Biochemist: What is the target?

Structural biologist: The biotin carboxyl carrier protein of acetyl-CoA carboxylase. The site spans strands and loops, mixing hydrophobic and charged side chains.

Biochemist: The target sequence is: MAEIQSPLPGVFYRRPSPDKDPFVRDGDPVETGQVIGLIEVMKQFSEVQADTAGTLRAFEVEDGDMVNPGDVIAVVTES

The starting antibody Fv is: VH: QVQLVQSGAEVKKPGASVKVSCKAFGYFFTIFTIHWVRQAPGQGLEWVGWIDPDDGETNYAQKFQGRVTMTRDTSISTAYMELSRLRSDDTAVYYCARGLYLYKFINIWGQGTMVTVSS VL: DIQMTQSPSSVSASVGDRVTIACRASESVGKYLNWYQQRPGKAPQLLIYAADSLRSGVPSRFSGSGSGTDFTLTINSLQPEDFATYYCQQWYDDRSTFGGGTKLEIK

Folding the sequences together gives this model.
Amino acid sequence: MAEIQSPLPGVFYRRPSPDKDPFVRDGDPVETGQVIGLIEVMKQFSEVQADTAGTLRAFEVEDGDMVNPGDVIAVVTES
Amino acid sequence: QVQLVQSGAEVKKPGASVKVSCKAFGYFFTIFTIHWVRQAPGQGLEWVGWIDPDDGETNYAQKFQGRVTMTRDTSISTAYMELSRLRSDDTAVYYCARGLYLYKFINIWGQGTMVTVSS
Amino acid sequence: DIQMTQSPSSVSASVGDRVTIACRASESVGKYLNWYQQRPGKAPQLLIYAADSLRSGVPSRFSGSGSGTDFTLTINSLQPEDFATYYCQQWYDDRSTFGGGTKLEIK
């Protein structure tokens, strides 16, 4: 299984806004480069992308959690 | 450990001002909003306003415009709320609380500061 | 500012009951509606954000629903620890407001 790690410190979000669906849900297929979340740093947003293809097994962080570089955000079962 | 620790109780006379402090621990102070919410004895929650600690931007409830000032000192991770021209109905517990800007909810609350205004 | 009307102001119920609390906004707030629990003598705590998303660690017997102006908090199978006052909060744009609160008393 592959780990998707945070590239930045900041606040993690699974959705682009409360009104929108999550980028991906647990159990969804993902492709390399697919956006799976956002990190907010000082009101600026950076995309978190899957770096492998497979099935997103679970997110290890919740909406609004603070993350540091290298923290595991999600686990992917490679396909 | 993430927490917000507030200054101690205050007793003030009508017409005075009060400044309550709120020190943040365990997180990067400037990436979350700080809200102030008050609660009069036996009453509900009343939102006073929020400050963005990064740039100092503030938003106040209409009721408090012109009487409240929210500031911060990022070097000591501390937010402040100053309420002026106090009257007896300003008697309340004042909470600071940490909010998420994007999702617009509050997830961490301080212990509260009792401010009593009596003649 | 957007006014939040919360009903009922209090409710008495028995352990195991289903309780529903309503919150109405004076204008649309989309899904920017949160629910907080406040036990006596304590600071409030977040239960639900974005109208229907449970905060981690909140029991699944709590649920939220609604969008726009009309929202509900539901407690299925009420437990003794659910004795508290519940508040809705909108934070749609720059300014926020709370509802008047609902005190839940358990018989």

Structural biologist: H: and L: mark its heavy and light chains, each numbered sequentially, and target residues have no prefix. All structures and outcomes here are computed, so only experiments could confirm them.

Biochemist: What does H:Tyr103Trp in CDR-H3 do?

Structural biologist: It is predicted to be harmless, with no real gain, so the start remains the parent sequence. Tryptophan lies against Tyr13, Arg15, Ser17, Pro18 and Asp63. The starting antibody cannot be placed reliably on the target, leaving no old contacts to compare.

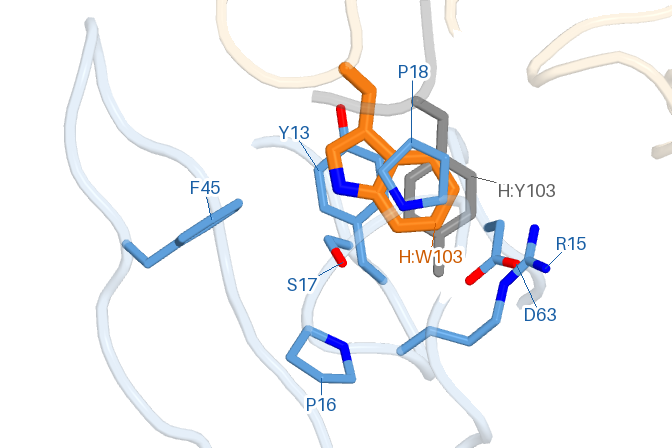
H:Tyr103Trp, with the old side chain gray, the new one orange, and target residues including Tyr13, Arg15 and Asp63 blue. These views use one predicted model apiece and draw its polar contacts as dashes; the text goes by what most predictions agree on, which may be fewer bonds.

Biochemist: And H:Phe32Leu in CDR-H1 with L:Tyr49Arg in the framework?

Structural biologist: The pair is predicted to be harmful. Both mutations remove aromatic rings, but neither parent nor variant docks convincingly, so contacts cannot explain it.

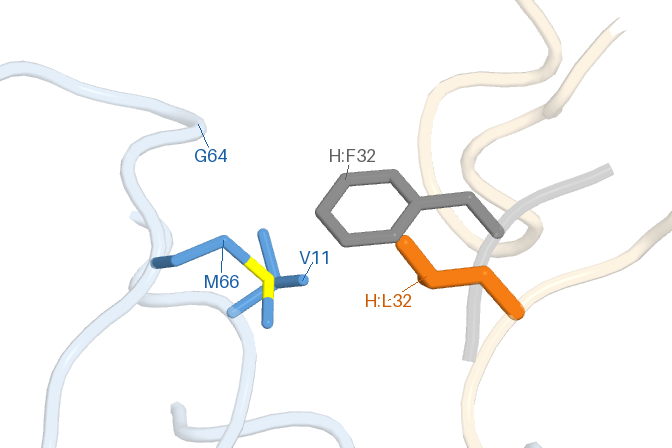
H:Phe32Leu with target Val11, Gly64 and Met66.

Biochemist: What about H:Asp54Asn in CDR-H2 with H:Tyr103Asp?

Structural biologist: Also harmful in the prediction. One negative charge goes and another appears, but placement stays uncertain and neither mutation can be singled out.

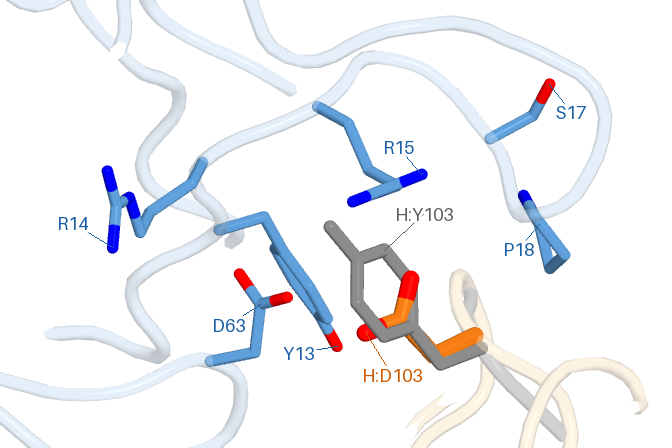
H:Tyr103Asp with target Tyr13, Arg15 and Asp63.

Biochemist: And H:Ile31Phe with H:Phe32Tyr, both in CDR-H1?

Structural biologist: Together they are predicted to be very helpful, and this variant becomes the parent sequence. The antibody now has a defined placement, with H:Phe31 covering Pro9, Gly10, Val11 and Met66. H:Tyr32 rests on Val11 and hydrogen-bonds to the backbone of Gly64 and Met66. A broad ring and an added hydroxyl plausibly anchor the loop on these strands, though their shares are unresolved.

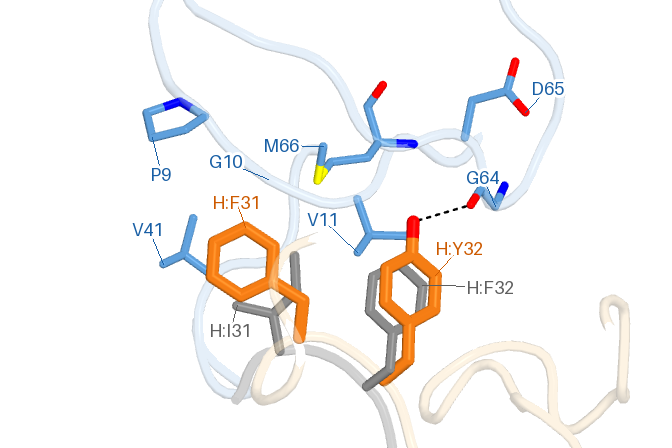
H:Ile31Phe and H:Phe32Tyr with target Pro9, Val11, Gly64 and Met66.

Biochemist: How does L:Lys31Leu in CDR-L1 fare?

Structural biologist: It is predicted to be harmful. Lysine sits near the like-charged Arg15, but its backbone hydrogen-bonds to Asp19. Leucine merely touches Asp19, and H:Tyr101 loses contact with Lys43. A greasy side chain may suit this charged loop poorly.

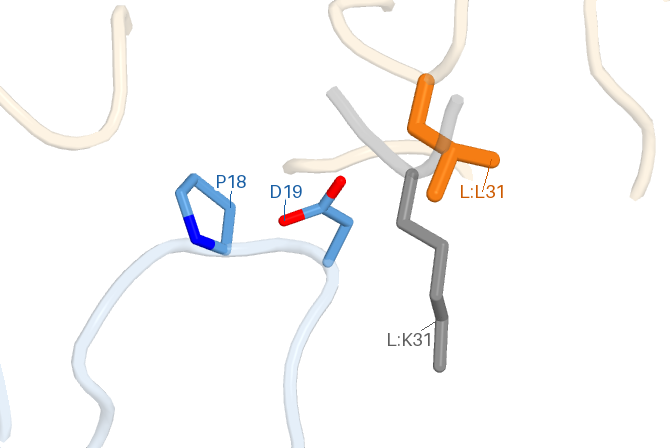
L:Lys31Leu with target Pro18 and Asp19.

Biochemist: What about H:Tyr103Leu?

Structural biologist: This mutation is predicted to be very helpful and joins the parent sequence. Leucine keeps tyrosine's packing against Tyr13, Arg15, Ser17, Pro18 and Asp63, while giving up hydrogen bonds to Asp63 and the Arg15 backbone. Neighbouring H:Leu102 now reaches Pro16. Perhaps a compact hydrophobe lets the loop settle better than a bulky ring does.

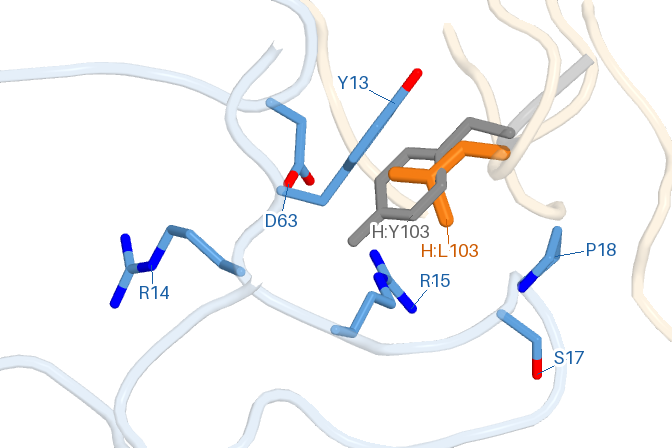
H:Tyr103Leu with target Tyr13, Arg15, Pro18 and Asp63.

Biochemist: And L:Tyr32Lys in CDR-L1?

Structural biologist: Very harmful, the prediction says. Tyrosine lies across Pro18 and Asp19, whereas lysine keeps only Pro18. H:Leu102 also loses Pro16, and H:Leu103 loses Ser17. Gains elsewhere, including a salt bridge from L:Arg55 to Glu62, apparently cannot replace snug coverage of this proline-rich loop.

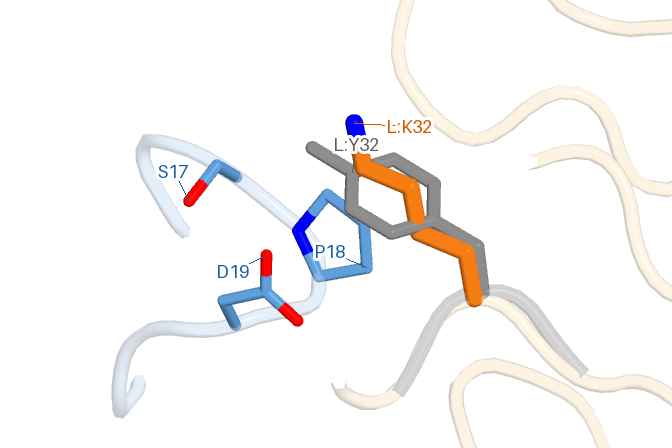
L:Tyr32Lys with target Ser17, Pro18 and Asp19.

Biochemist: What does H:Tyr32Lys do on the heavy chain?

Structural biologist: It too is predicted to be very harmful. Lysine retains the Val11 contact and the Gly64 hydrogen bond, but the bond to the Met66 backbone goes, as does H:Tyr27's contact with Met66. A flexible chain probably cannot organize this patch as the rigid phenol does.

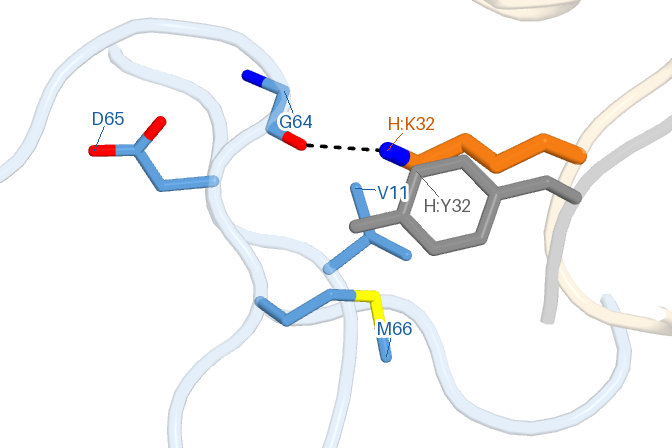
H:Tyr32Lys with target Val11, Gly64 and Met66.

Biochemist: And H:Phe28Tyr in CDR-H1 with H:Leu102Met in CDR-H3?

Structural biologist: The combination is predicted to be harmless, and the parent sequence stays. Tyrosine keeps the Met66 contact and adds a hydrogen bond to Asn68. Methionine meets Tyr13, Pro16 and Phe45, as leucine does. Losses elsewhere may offset the new bond: H:Phe31 leaves Met66, the H:Glu57 salt bridge to Lys43 breaks, and L:Ser56 stops hydrogen-bonding to Glu62.

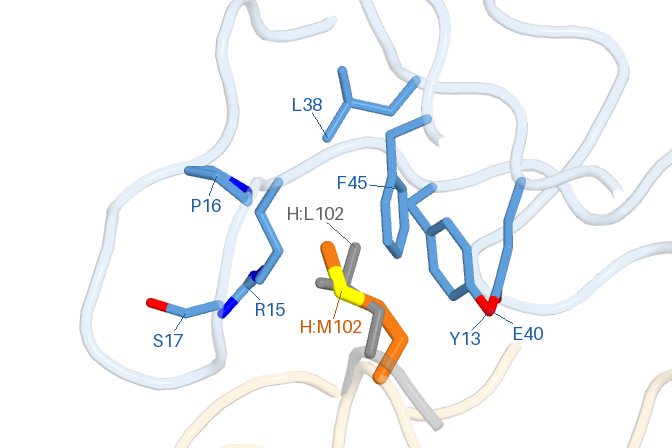
H:Leu102Met with target Tyr13, Pro16 and Phe45.

Biochemist: How about H:Glu57Tyr in CDR-H2?

Structural biologist: It comes out neutral in the prediction and is not kept. The salt bridge to Lys43 disappears, tyrosine finds no lasting partner, and H:Phe31 loses Met66. That bridge seems dispensable, perhaps because the loop has other acidic residues.

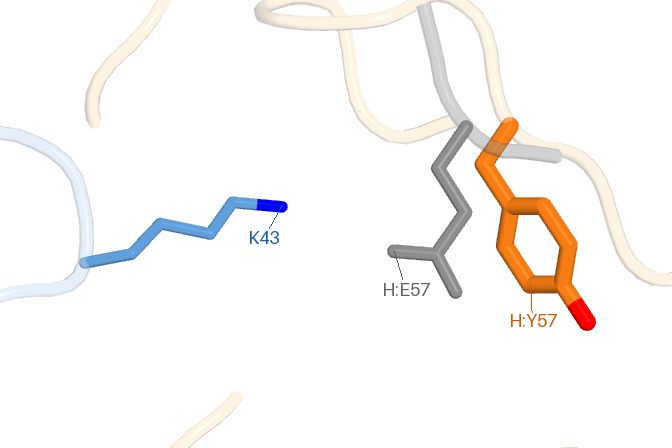
H:Glu57Tyr with target Lys43.

Biochemist: And H:Tyr101Arg in CDR-H3?

Structural biologist: It is predicted to be helpful and enters the parent sequence. Tyrosine lies against Glu40, Lys43 and Phe45. Arginine gives up Phe45 but keeps the others and forms a salt bridge with Glu40. Charge pairing likely outweighs the lost aromatic contact.

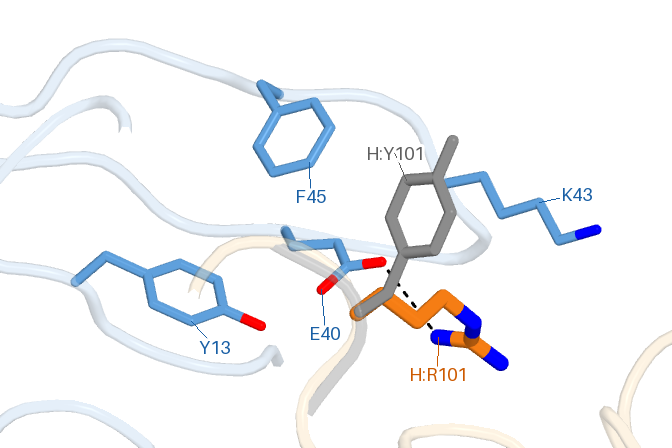
H:Tyr101Arg with target Glu40, Lys43 and Phe45.

Biochemist: What about H:Tyr32His with L:Lys31Tyr?

Structural biologist: This variant is predicted to be very harmful. Histidine still touches Val11 but bonds to neither the Gly64 nor the Met66 backbone, and H:Tyr27 loses Met66. L:Tyr31 preserves lysine's Asp19 contacts and adds Pro18. Histidine's shorter reach is the likelier cause, although the pair does not isolate it.

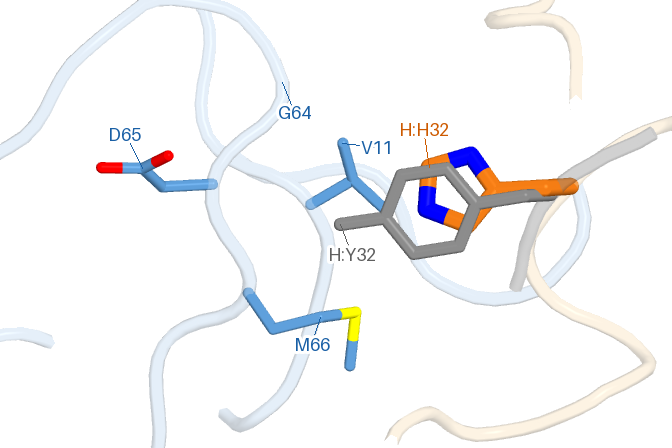
H:Tyr32His with target Val11, Gly64 and Met66.

Biochemist: And H:Phe28Thr?

Structural biologist: The swap is predicted to be harmless, but is not carried forward. Phenylalanine leans on Met66, while the smaller threonine only grazes it, suggesting this ring contributes little.

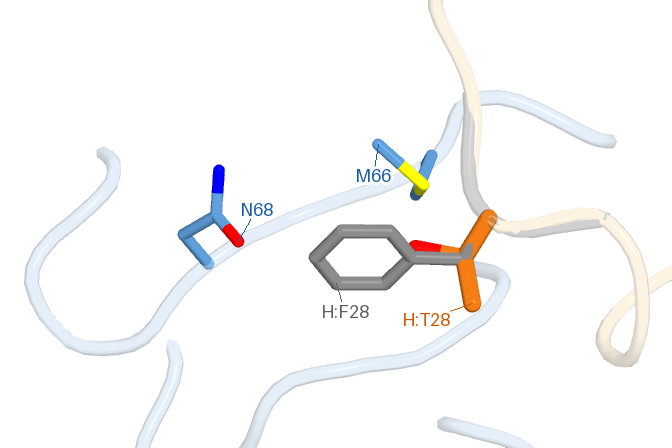
H:Phe28Thr with target Met66 and Asn68.

Biochemist: How does H:Leu103Lys fare?

Structural biologist: A very harmful effect is predicted. Lysine gains a salt bridge with Asp63, but loses leucine's contacts with Ser17 and Pro18 and brings positive charge beside Arg15. H:Arg101 also ends up near the like charge of Lys43. Repulsion and lost packing probably cost more than the bridge returns.

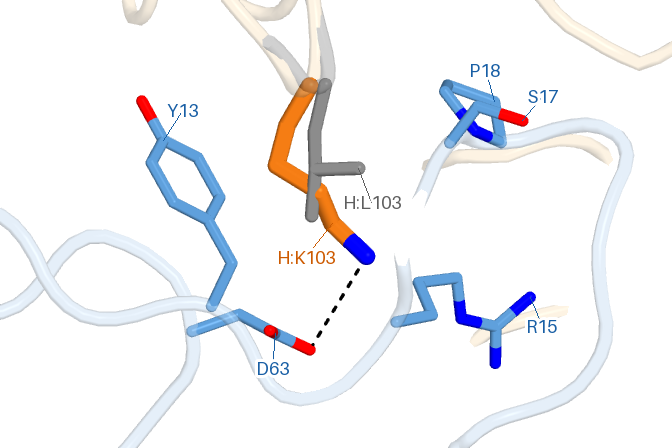
H:Leu103Lys with target Arg15, Ser17, Pro18 and Asp63.

Biochemist: What about L:Tyr49Asn?

Structural biologist: It is predicted to be harmless, leaving the parent sequence unchanged. Tyrosine presses against Asp63 and hydrogen-bonds to it, whereas asparagine hardly reaches it. Some light-chain contacts with Asp19 and Glu62 also go. New ones may compensate, as H:Phe105 meets Asp63 and L:Arg55 engages Glu62 and the Asp63 backbone.

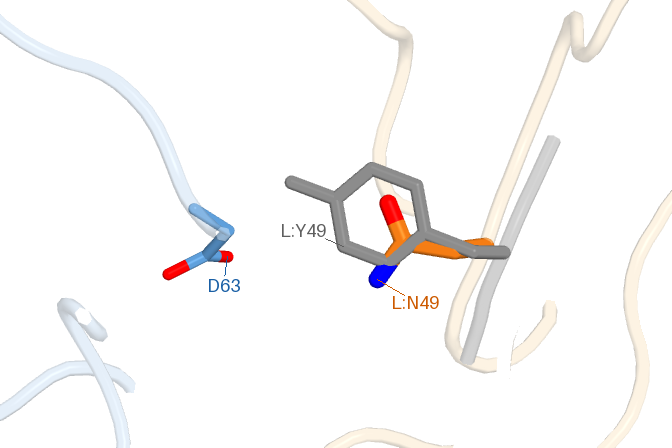
L:Tyr49Asn with target Asp63.

Biochemist: And H:Leu100Asp in CDR-H3?

Structural biologist: That mutation is predicted to be very harmful. Leucine sits against Tyr13 and Gly64. With aspartate, the antibody docks differently, and the new residue hydrogen-bonds to Ser46. Burying a carboxylate in leucine's place is presumably too costly.

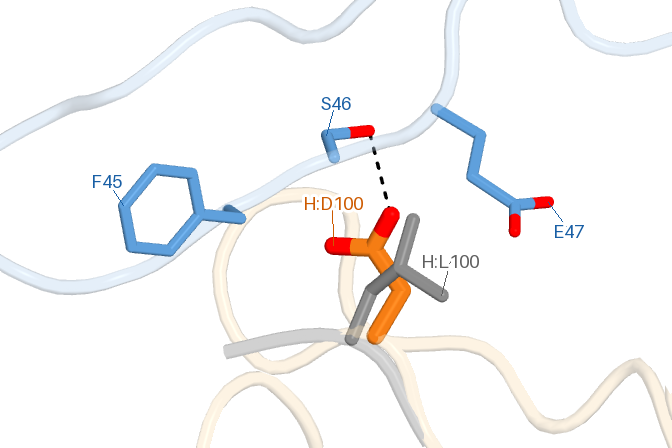
H:Leu100Asp, with the old binder laid onto the new pose, beside target Phe45, Ser46 and Glu47.

Biochemist: Which design ranks best overall?

Structural biologist: The one carrying H:Ile31Phe, H:Phe32Tyr, H:Tyr101Arg and H:Tyr103Leu, which ranks far above the start and has a confidently predicted interface. Its sequence is: VH: QVQLVQSGAEVKKPGASVKVSCKAFGYFFTFYTIHWVRQAPGQGLEWVGWIDPDDGETNYAQKFQGRVTMTRDTSISTAYMELSRLRSDDTAVYYCARGLRLLKFINIWGQGTMVTVSS VL: DIQMTQSPSSVSASVGDRVTIACRASESVGKYLNWYQQRPGKAPQLLIYAADSLRSGVPSRFSGSGSGTDFTLTINSLQPEDFATYYCQQWYDDRSTFGGGTKLEIK

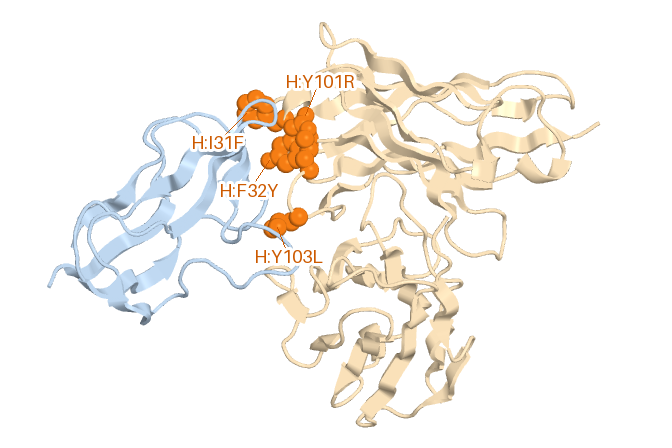
The whole final complex, target pale blue and binder pale orange, with side chains that differ from the start as orange spheres.

Biochemist: So what does this target want from a binder?

Structural biologist: The predictions favor aromatic residues over Val11 and Met66, namely H:Phe31 together with H:Tyr32, which hydrogen-bonds to the target backbone. In CDR-H3 they favor medium-sized hydrophobes around Tyr13, with leucine at H:100 and H:103 and leucine or possibly methionine at H:102, plus H:Arg101 to pair with Glu40. Beside Pro18 and Asp19, they favor keeping L:Tyr32 and L:Lys31. Acidic CDR-H2 residues surround Lys43, though H:57 tolerates change, as do H:28 and L:49.

They argue against charge at H:100 or H:103, and against replacing the tyrosine at H:32 or L:32. An added salt bridge appears worthwhile only where the surrounding packing largely survives.